Biochemist: The target is a Caulobacter protein with a HicB-like antitoxin domain: MRYFAIVESHDGEYGVSFPDLPGCVAMGATPEAALSNAVLALRDWSATYLRQEPLMPTPSSEQAVRQAYEGDIAPGAALALVALERPCLRVGC

The starting binder is an antibody Fv: VH: QVQLVESGGGVVQPGRSLRLSCAASGFTLDRSDMHWVRQTPDRGLEWVAIITAHGNNKFYADSVKGRFTISRDNYKNTLYLQMNSLRAEDTAVYFCARDSAGLRFGSAMGYWGQGTLVTVSS VL: DIQMTQSPSTLSASVGDRVTITCRASQSVYFGLAWYQQKPGKAPKLLIYKISTLQTGVPSRFSGSGSGTEFTLTISGLQPDDFVTYYCLQQLLTYTFGQGTKVEIK

Co-folded model of the target and the binder:
């Protein structure tokens, strides 16, 4: 399952947020570091969410995110696609 | 111009239900994250729920989860809060609010209604 | 859950004073912090979001600063309309308001 994320900057820091997942955020000193941390944030957010809910929130389409996004995104913000990965205990998962 | 008007508040007994409405004008609800926020004199402001602009995803404060449902009718441009199993501690003024976008770091509730009073008492 | 502790609960000041209101979060909220003003009987009004960004139409006497777990709202040169209540809001993990600060005329 994959979720669109928005990468934005503020005062030399990079933040990643997920439009479909309020409170799921990550930070980094570079866009790459913030996105790497966003993979971990998504996993942790999903584990907490699924303790109380049977299913993850529905991922929005790129079109839906861009429609909401383009009204409010500062120049230089980027759209990324981040996969929700599950632990694998064996080779070839 | 953006305008939000809440309605549906009133006095009800514990355990009963109410549905609040928030009529929106000057924008379309499907392009904004929308919130319910409540307020009491002794507890101040408390966030209640959000519905996202593009995924119809819904999130709730722990205090209301399982009892309240946020929804919207994009045709009527109206936001709803269905409040079931009401308790005395749910007594508050309820506001609807428009968020600027789905940006978490840039999230900003810039437009608010004037509120509707819900009183839960026996 | 992120707890927000706002201080002071009540602040007495005079017109023209510089005042500072503080919010402390139980864990880092990065730049997911906003400040709201509320006049009696009215809805809250957004002042500042992303720690220090003024909302359109907000006077420049309002400023925000801070990082991580500690944030301040500063009002430089209080005006008569500023003697009202102020709330911080964290918006990193769900949404949590501070308890509020009432600014009263001395």
């Amino acid at each position: 399952m994959r979720y669109f994320a928005i990468v934005e900057s503020h005062d030399g820091e990079y933040g990643v947020s997920f439009p479909d997942l309020p409170g799921c955020v990550a930070m980094g000193a570079t866009p790459e570091a913030a996105l790497s941390n966003a993979v971990l944030a998504l996993r942790d957010w999903s584990a907490t969410y699924l303790r109380q809910e049977p299913l993850m929130p529905t991922p929005s389409s790129e079109q839906a995110v861009r429609q909401a996004y383009e009204g409010d995104i500062a120049p230089g913000a980027a759209l990324a696609l981040v996969a929700l990965e599950r632990p694998c205990l064996r080779v070839g998962c | 111009q953006v305008q939000l008007v809440e309605s549906g508040g009133g006095v009800v007994q514990p355990g009963r239900s109410l549905r609040l409405s928030c009529a929106a004008s000057g924008f379309t609800l499907d392009r904004s994250d929308m919130h319910w926020v409540r307020q009491t004199p002794d507890r101040g402001l408390e966030w209640v729920a959000i519905i996202t602009a593009h995924g119809n995803n819904k999130f709730y404060a722990d205090s209301v989860k399982g009892r309240f449902t946020i929804s919207r009718d994009n045709y009527k441009n109206t936001l709803y809060l269905q409040m079931n199993s009401l308790r005395a501690e749910d007594t508050a003024v309820y506001f609807c609010a428009r968020d600027s976008a789905g940006l978490r770091f840039g999230s900003a509730m810039g437009y608010w209604g004037q509120g509707t009073l819900v009183t839960v008492s026996s | 859950d992120i707890q927000m502790t706002q201080s002071p609960s009540t602040l007495s000041a005079s017109v023209g004073d510089r005042v500072t209101i503080t919010c402390r979060a139980s864990q880092s909220v990065y730049f997911g912090l906003a400040w709201y003003q509320q006049k009696p009987g009215k809805a809250p009004k957004l002042l500042i979001y992303k720690i220090s960004t003024l909302q359109t139409g907000v006077p420049s006497r309002f400023s925000g600063s801070g990082s991580g777990t500690e944030f301040t709202l500063t009002i430089s040169g209080l005006q008569p309309d500023d003697f009202v209540t102020y709330y911080c809001l964290q918006q990193l993990l769900t949404y949590t308001f501070g308890q509020g600060t009432k600014v009263e005329i001395k």

How does it sit?

Structural biologist: Mostly on its heavy chain. In CDR-H2, heavy-chain H54 and N57 hydrogen-bond to target D20, while heavy-chain F59 lies against target P22, W45, Y49 and P57. CDR-H3 reaches the target's strands, and heavy-chain K65 forms a salt bridge with target E53.

Numbering is sequential along each chain, and residues without a chain label are the target's. All structures and binding changes here are computed, not measured.

Biochemist: The first round combines heavy-chain S100G+F105L with light-chain L93Y. What are the original residues doing?

Structural biologist: Only heavy-chain F105 has steady contacts, with E8, G15 and M27. Predicted binding is essentially unchanged. The leucine keeps just G15, the tyrosine grazes G23, and heavy-chain A101 picks up Y69, perhaps offsetting the losses.

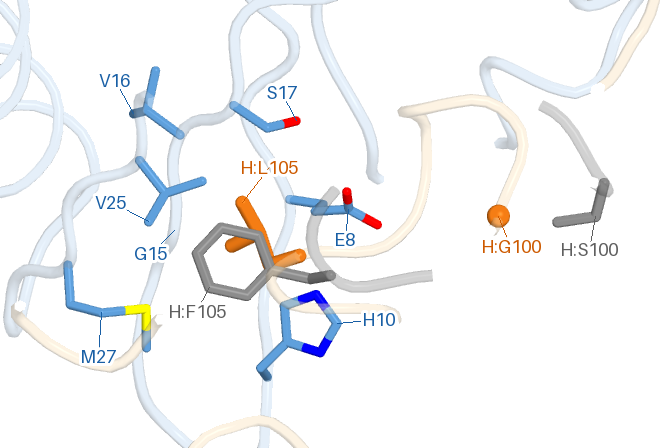
Heavy-chain F105L and S100G near target E8, G15 and M27, with old side chains gray, new ones orange and target residues blue. Each close-up shows one of several predicted models, with close polar atoms joined by dashes; the description keeps to bonds found in a majority of the models.

Biochemist: What about heavy-chain N57M with light-chain F31N+L93N?

Structural biologist: Heavy-chain N57 hydrogen-bonds to D20 and the T58 backbone, light-chain F31 touches M27, and light-chain L93 is free. The variant is less likely to bind, by the model, and cannot be placed reliably. Methionine cannot replace those hydrogen bonds, a plausible but unisolated cause.

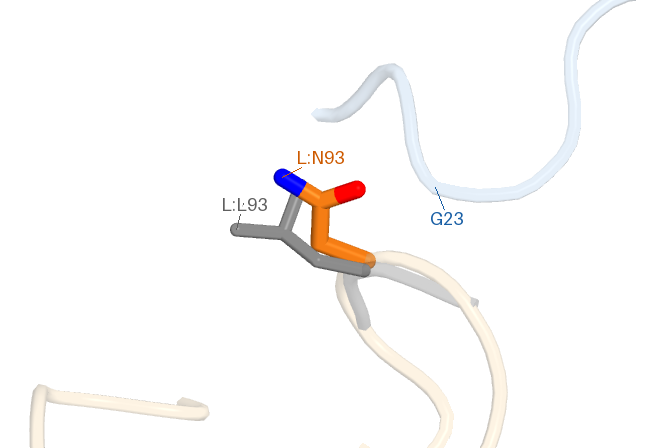
Light-chain L93N near target G23, with the variant overlaid on the earlier pose.

Biochemist: And heavy-chain A53I+R104S with light-chain S52Y?

Structural biologist: Heavy-chain A53 brushes A68 and heavy-chain R104 brushes S17, while light-chain S52 has no partner. Predicted binding is weaker. The isoleucine gains packing against A68 and Y69, the serine skims E8, and the tyrosine finds nothing, so the contacts don't explain the decline.

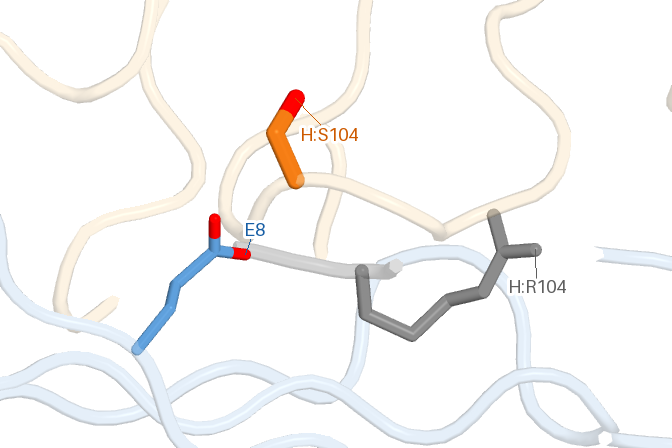
Heavy-chain R104S beside target E8, with the old binder overlaid on the new pose.

Biochemist: What does heavy-chain I50V do alone?

Structural biologist: The isoleucine rests against P22. Shortening it leaves the prediction about level. Valine loses that contact, while heavy-chain N57 gains a hydrogen bond to the D20 backbone, so the isoleucine's reach seems dispensable.

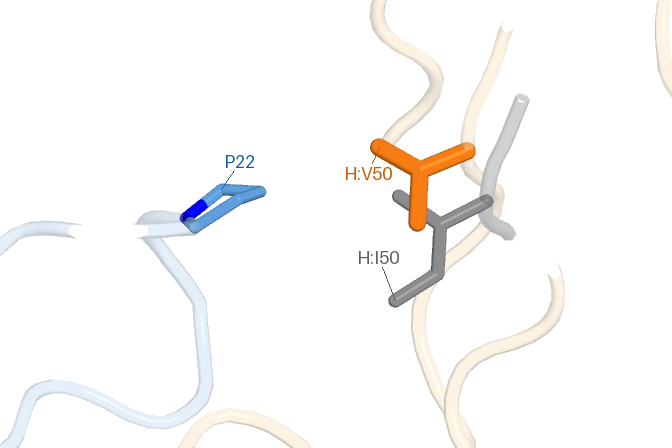
Heavy-chain I50V beside target P22.

Biochemist: Next comes heavy-chain R31K+G102K with light-chain L93H.

Structural biologist: Of the original three, only heavy-chain R31 even grazes the target, at Q67. The variant comes out neither ahead nor behind in the prediction. The histidine reaches helix residues D44, W45 and T48, and neither lysine finds a firm partner. Extra contact evidently need not bring a net gain.

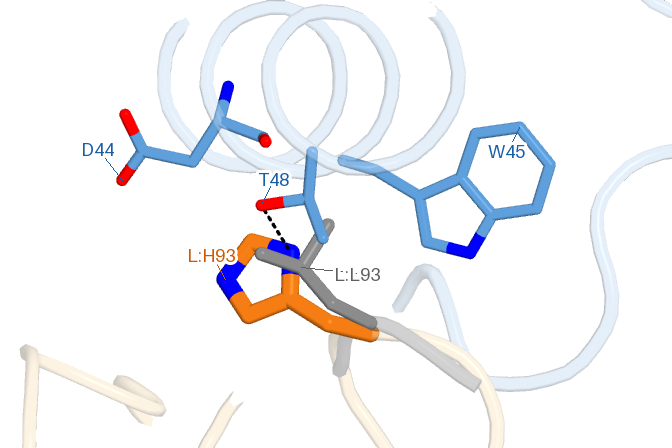
Light-chain L93H with target D44, W45 and T48, the old binder overlaid on the new pose.

Biochemist: How about light-chain L92F?

Structural biologist: This CDR-L3 leucine only skims G23, C24 and V25. With phenylalanine, predicted binding is far stronger, and this becomes the baseline. The ring settles against C24, A41, D44 and W45, and the residue's backbone hydrogen-bonds to W45. Light-chain Y30 now meets A41, and light-chain Q27 bonds to R51. The larger, flat side chain probably fills a mostly nonpolar space between loop and helix, seating the light chain there.

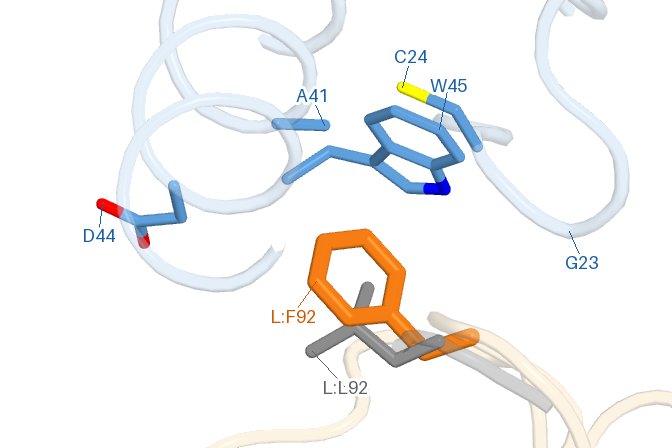
Light-chain L92F among target C24, A41, D44 and W45, with the old binder overlaid on the new pose.

Biochemist: From there, what of heavy-chain F105V with light-chain F92Y+L93K?

Structural biologist: In this baseline, heavy-chain F105 covers E8, H10, G15 and M27, light-chain F92 occupies its new site, and light-chain L93 lies along W45, T48 and Y49. The combination is a much poorer predicted binder. Valine touches G15, V16 and V25, tyrosine only V25, and lysine trades helix packing for a salt bridge with D44. Light-chain Q27 loses its hydrogen bonds too. The added hydroxyl may not fit the phenylalanine's site, though any of the three substitutions could contribute.

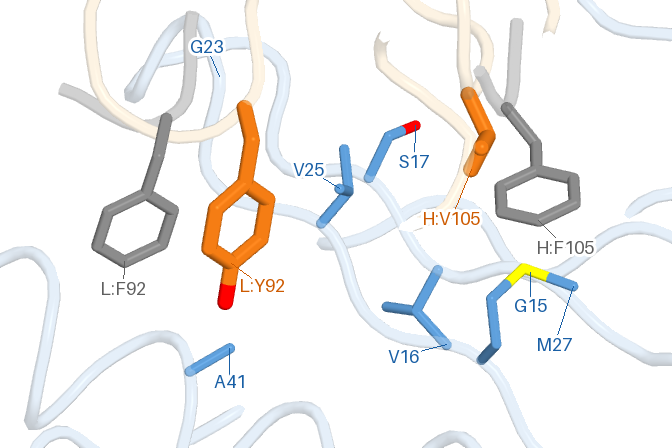
Heavy-chain F105V and light-chain F92Y near target G15, V16, V25 and A41.

Biochemist: And heavy-chain F59I by itself?

Structural biologist: That ring spans P22, W45, Y49 and P57. Replacing it is predicted to impair binding. Isoleucine keeps the first three but misses P57, and light-chain Q27 loses T48 and R51. Heavy-chain N56 gains hydrogen bonds, apparently not enough to compensate. Prolines and aromatics pack well against a flat ring, which a branched side chain probably imitates poorly.

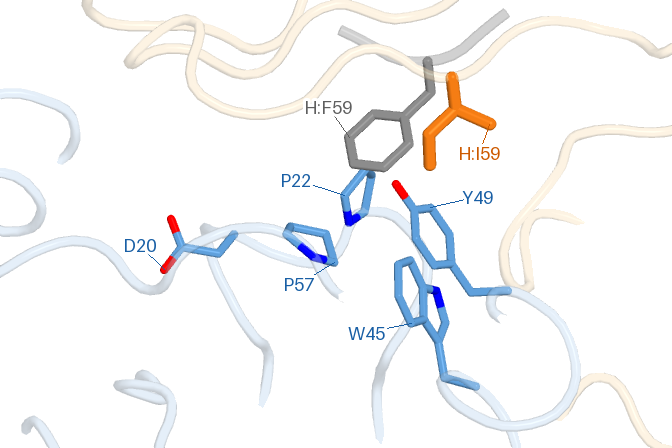
Heavy-chain F59I among target P22, W45, Y49 and P57.

Biochemist: What happens with heavy-chain R31K+L103D and light-chain L93H?

Structural biologist: Heavy-chain R31 now forms a salt bridge with D72, heavy-chain L103 touches P19 and bonds through its backbone to S17, and light-chain L93 lines the helix. There is no appreciable change in predicted binding. The salt bridge goes and the aspartate makes no lasting contact, while histidine preserves W45, T48 and Y49. The lost contacts look nonessential.

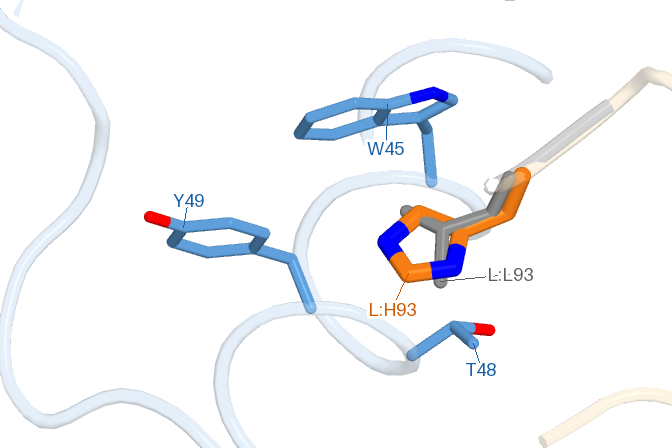
Light-chain L93H against target W45, T48 and Y49.

Biochemist: Then heavy-chain F105G with light-chain Y30R+Y95N?

Structural biologist: Heavy-chain F105 covers the strands, light-chain Y30 touches A41 and hydrogen-bonds to D44, and light-chain Y95 brushes P22 and G23. This variant falls far behind in the prediction. Glycine scarcely reaches the target, asparagine loses contact, and arginine keeps A41 and forms a salt bridge with D44. Light-chain F92 also loses C24 and A41. Removing three rings together probably loosens both patches, though the blame can't be divided.

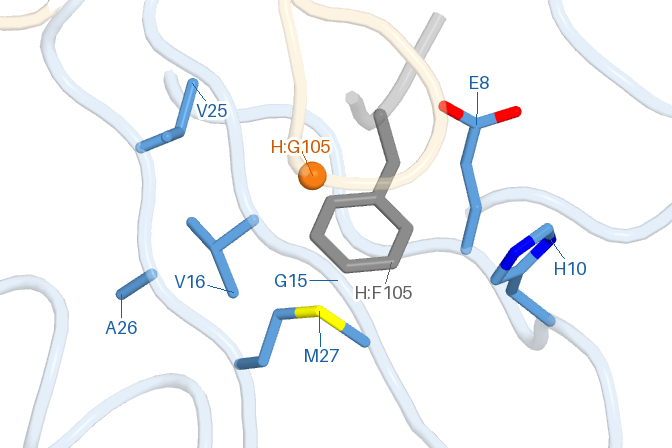
Heavy-chain F105G over target E8, H10, G15, V25 and M27.

Biochemist: What about light-chain F31S?

Structural biologist: The phenylalanine lies against A26 and M27. Predicted binding holds roughly steady. Serine still touches M27, and CDR-H3 contacts shift, with heavy-chain R104 reaching E8 and Y69. A ring appears optional here.

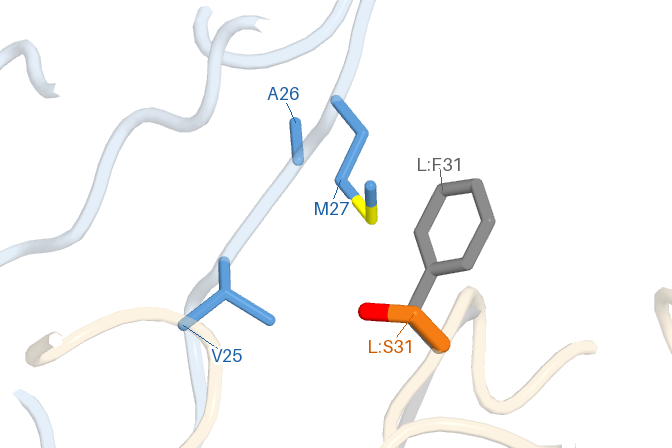
Light-chain F31S beside target A26 and M27.

Biochemist: And heavy-chain F59V?

Structural biologist: It replaces the ring spanning P22, W45, Y49 and P57. By the model, the result is less likely to bind. Valine retains only a glancing contact with Y49. Together with the isoleucine variant, this suggests that being hydrophobic is insufficient here and that the ring's breadth matters.

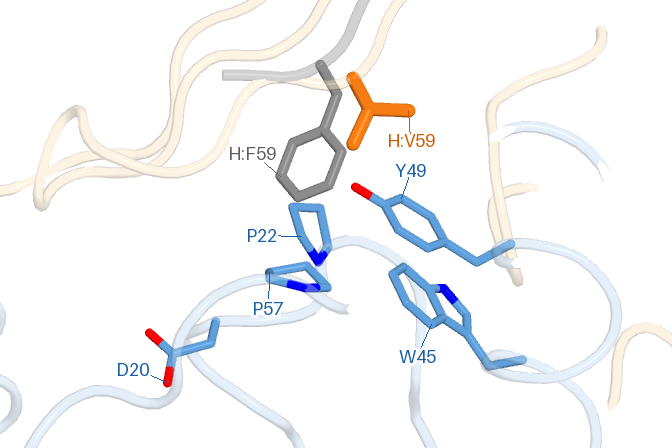
Heavy-chain F59V with target P22, W45, Y49 and P57.

Biochemist: How does heavy-chain R104F fare?

Structural biologist: The arginine is in loose contact with E8, S17, D72 and A74. The variant is about as good a predicted binder as the baseline. Its new ring meets G15 and M27, but heavy-chain F105 gives up M27, so the neighbors may simply be sharing one surface.

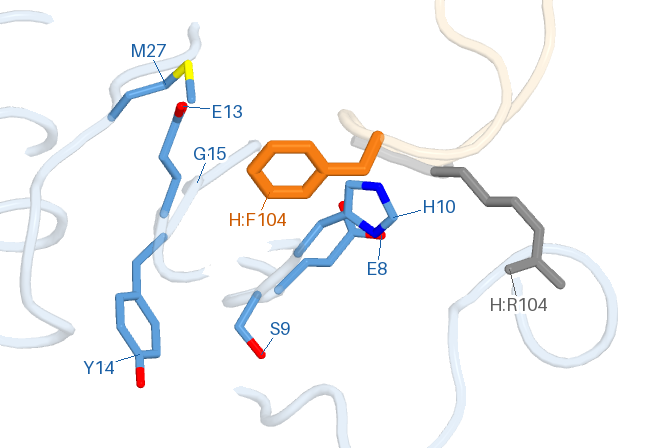
Heavy-chain R104F near target G15 and M27, with the old binder overlaid on the new pose.

Biochemist: Now take heavy-chain G55L+F105L with light-chain F31Y.

Structural biologist: Heavy-chain G55 only grazes S60, heavy-chain F105 covers its strand patch, and light-chain F31 touches A26 and M27. The set is predicted to improve binding and becomes the baseline. Heavy-chain L55 reaches P19, S60 and Y69, heavy-chain L105 retains E8, H10 and G15, and light-chain Y31 keeps M27. Heavy-chain H54 also gains a hydrogen bond to D72. Burying a leucine where there was no side chain is a likely contributor, but no round isolates it.

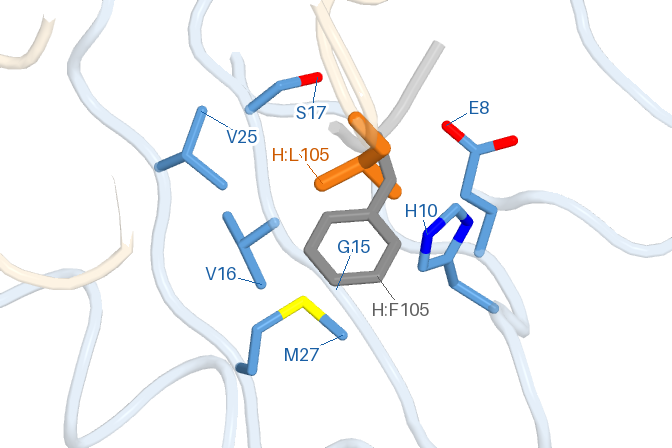
Heavy-chain F105L against target E8, H10 and G15.

Biochemist: And heavy-chain H54G+S107L with light-chain L93H?

Structural biologist: Heavy-chain H54 contacts A68 and Y69, with hydrogen bonds to the A68 backbone and D72. Heavy-chain S107 has no partner, and light-chain L93 touches W45, T48 and Y49. The variant comes out ahead in the prediction and is kept. Glycine just brushes A68, the new leucine stays off the target, and histidine keeps the same three neighbors, so these contacts don't explain the gain. Glycine might let CDR-H2 settle differently around heavy-chain L55, but that is conjecture.

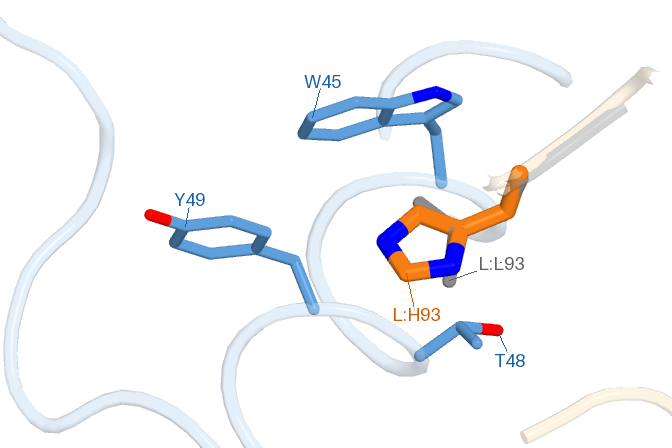
Light-chain L93H alongside target W45, T48 and Y49.

Biochemist: Which design is best overall?

Structural biologist: That last one, carrying heavy-chain H54G+G55L+F105L+S107L and light-chain F31Y+L92F+L93H. Its predicted binding is far stronger than the starting design's, and the model is confident of the interface.

Its sequence is: VH: QVQLVESGGGVVQPGRSLRLSCAASGFTLDRSDMHWVRQTPDRGLEWVAIITAGLNNKFYADSVKGRFTISRDNYKNTLYLQMNSLRAEDTAVYFCARDSAGLRLGLAMGYWGQGTLVTVSS VL: DIQMTQSPSTLSASVGDRVTITCRASQSVYYGLAWYQQKPGKAPKLLIYKISTLQTGVPSRFSGSGSGTEFTLTISGLQPDDFVTYYCLQQFHTYTFGQGTKVEIK

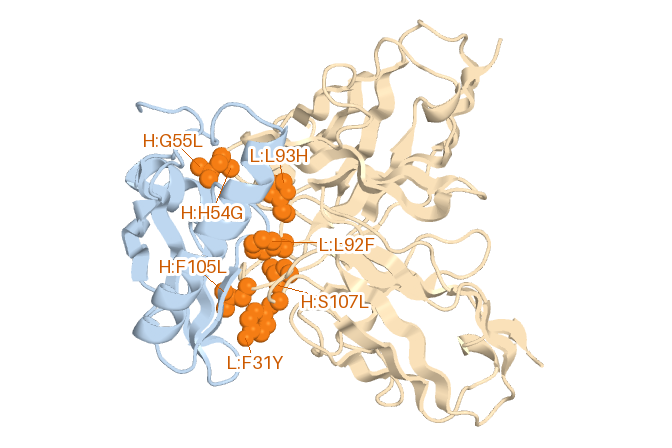
The final complex, with the target pale blue, the binder pale orange and side chains that differ from the start as orange spheres.

Biochemist: So what does this target want from a binder?

Structural biologist: The predictions most clearly favor two phenylalanines: light-chain F92 against C24, A41, D44 and W45, and heavy-chain F59 against P22, Y49 and P57. With less certainty, they favor leucine at heavy-chain 55 beside P19, a sizeable hydrophobic residue at heavy-chain 105 over the strands, and leucine or histidine at light-chain 93 along the helix.

Polar contacts surround this packing in the best design, including heavy-chain N57 with D20, light-chain Y30 with D44, and light-chain Q27 with T48 and R51. Heavy-chain 50 and 104 and light-chain 31 each tolerate the single substitution tried.

The predictions argue against smaller aliphatic residues at heavy-chain 59. They also caution against tyrosine at light-chain 92, valine or glycine at heavy-chain 105, and trading helix packing for a salt bridge to D44, although those changes appear only in combinations.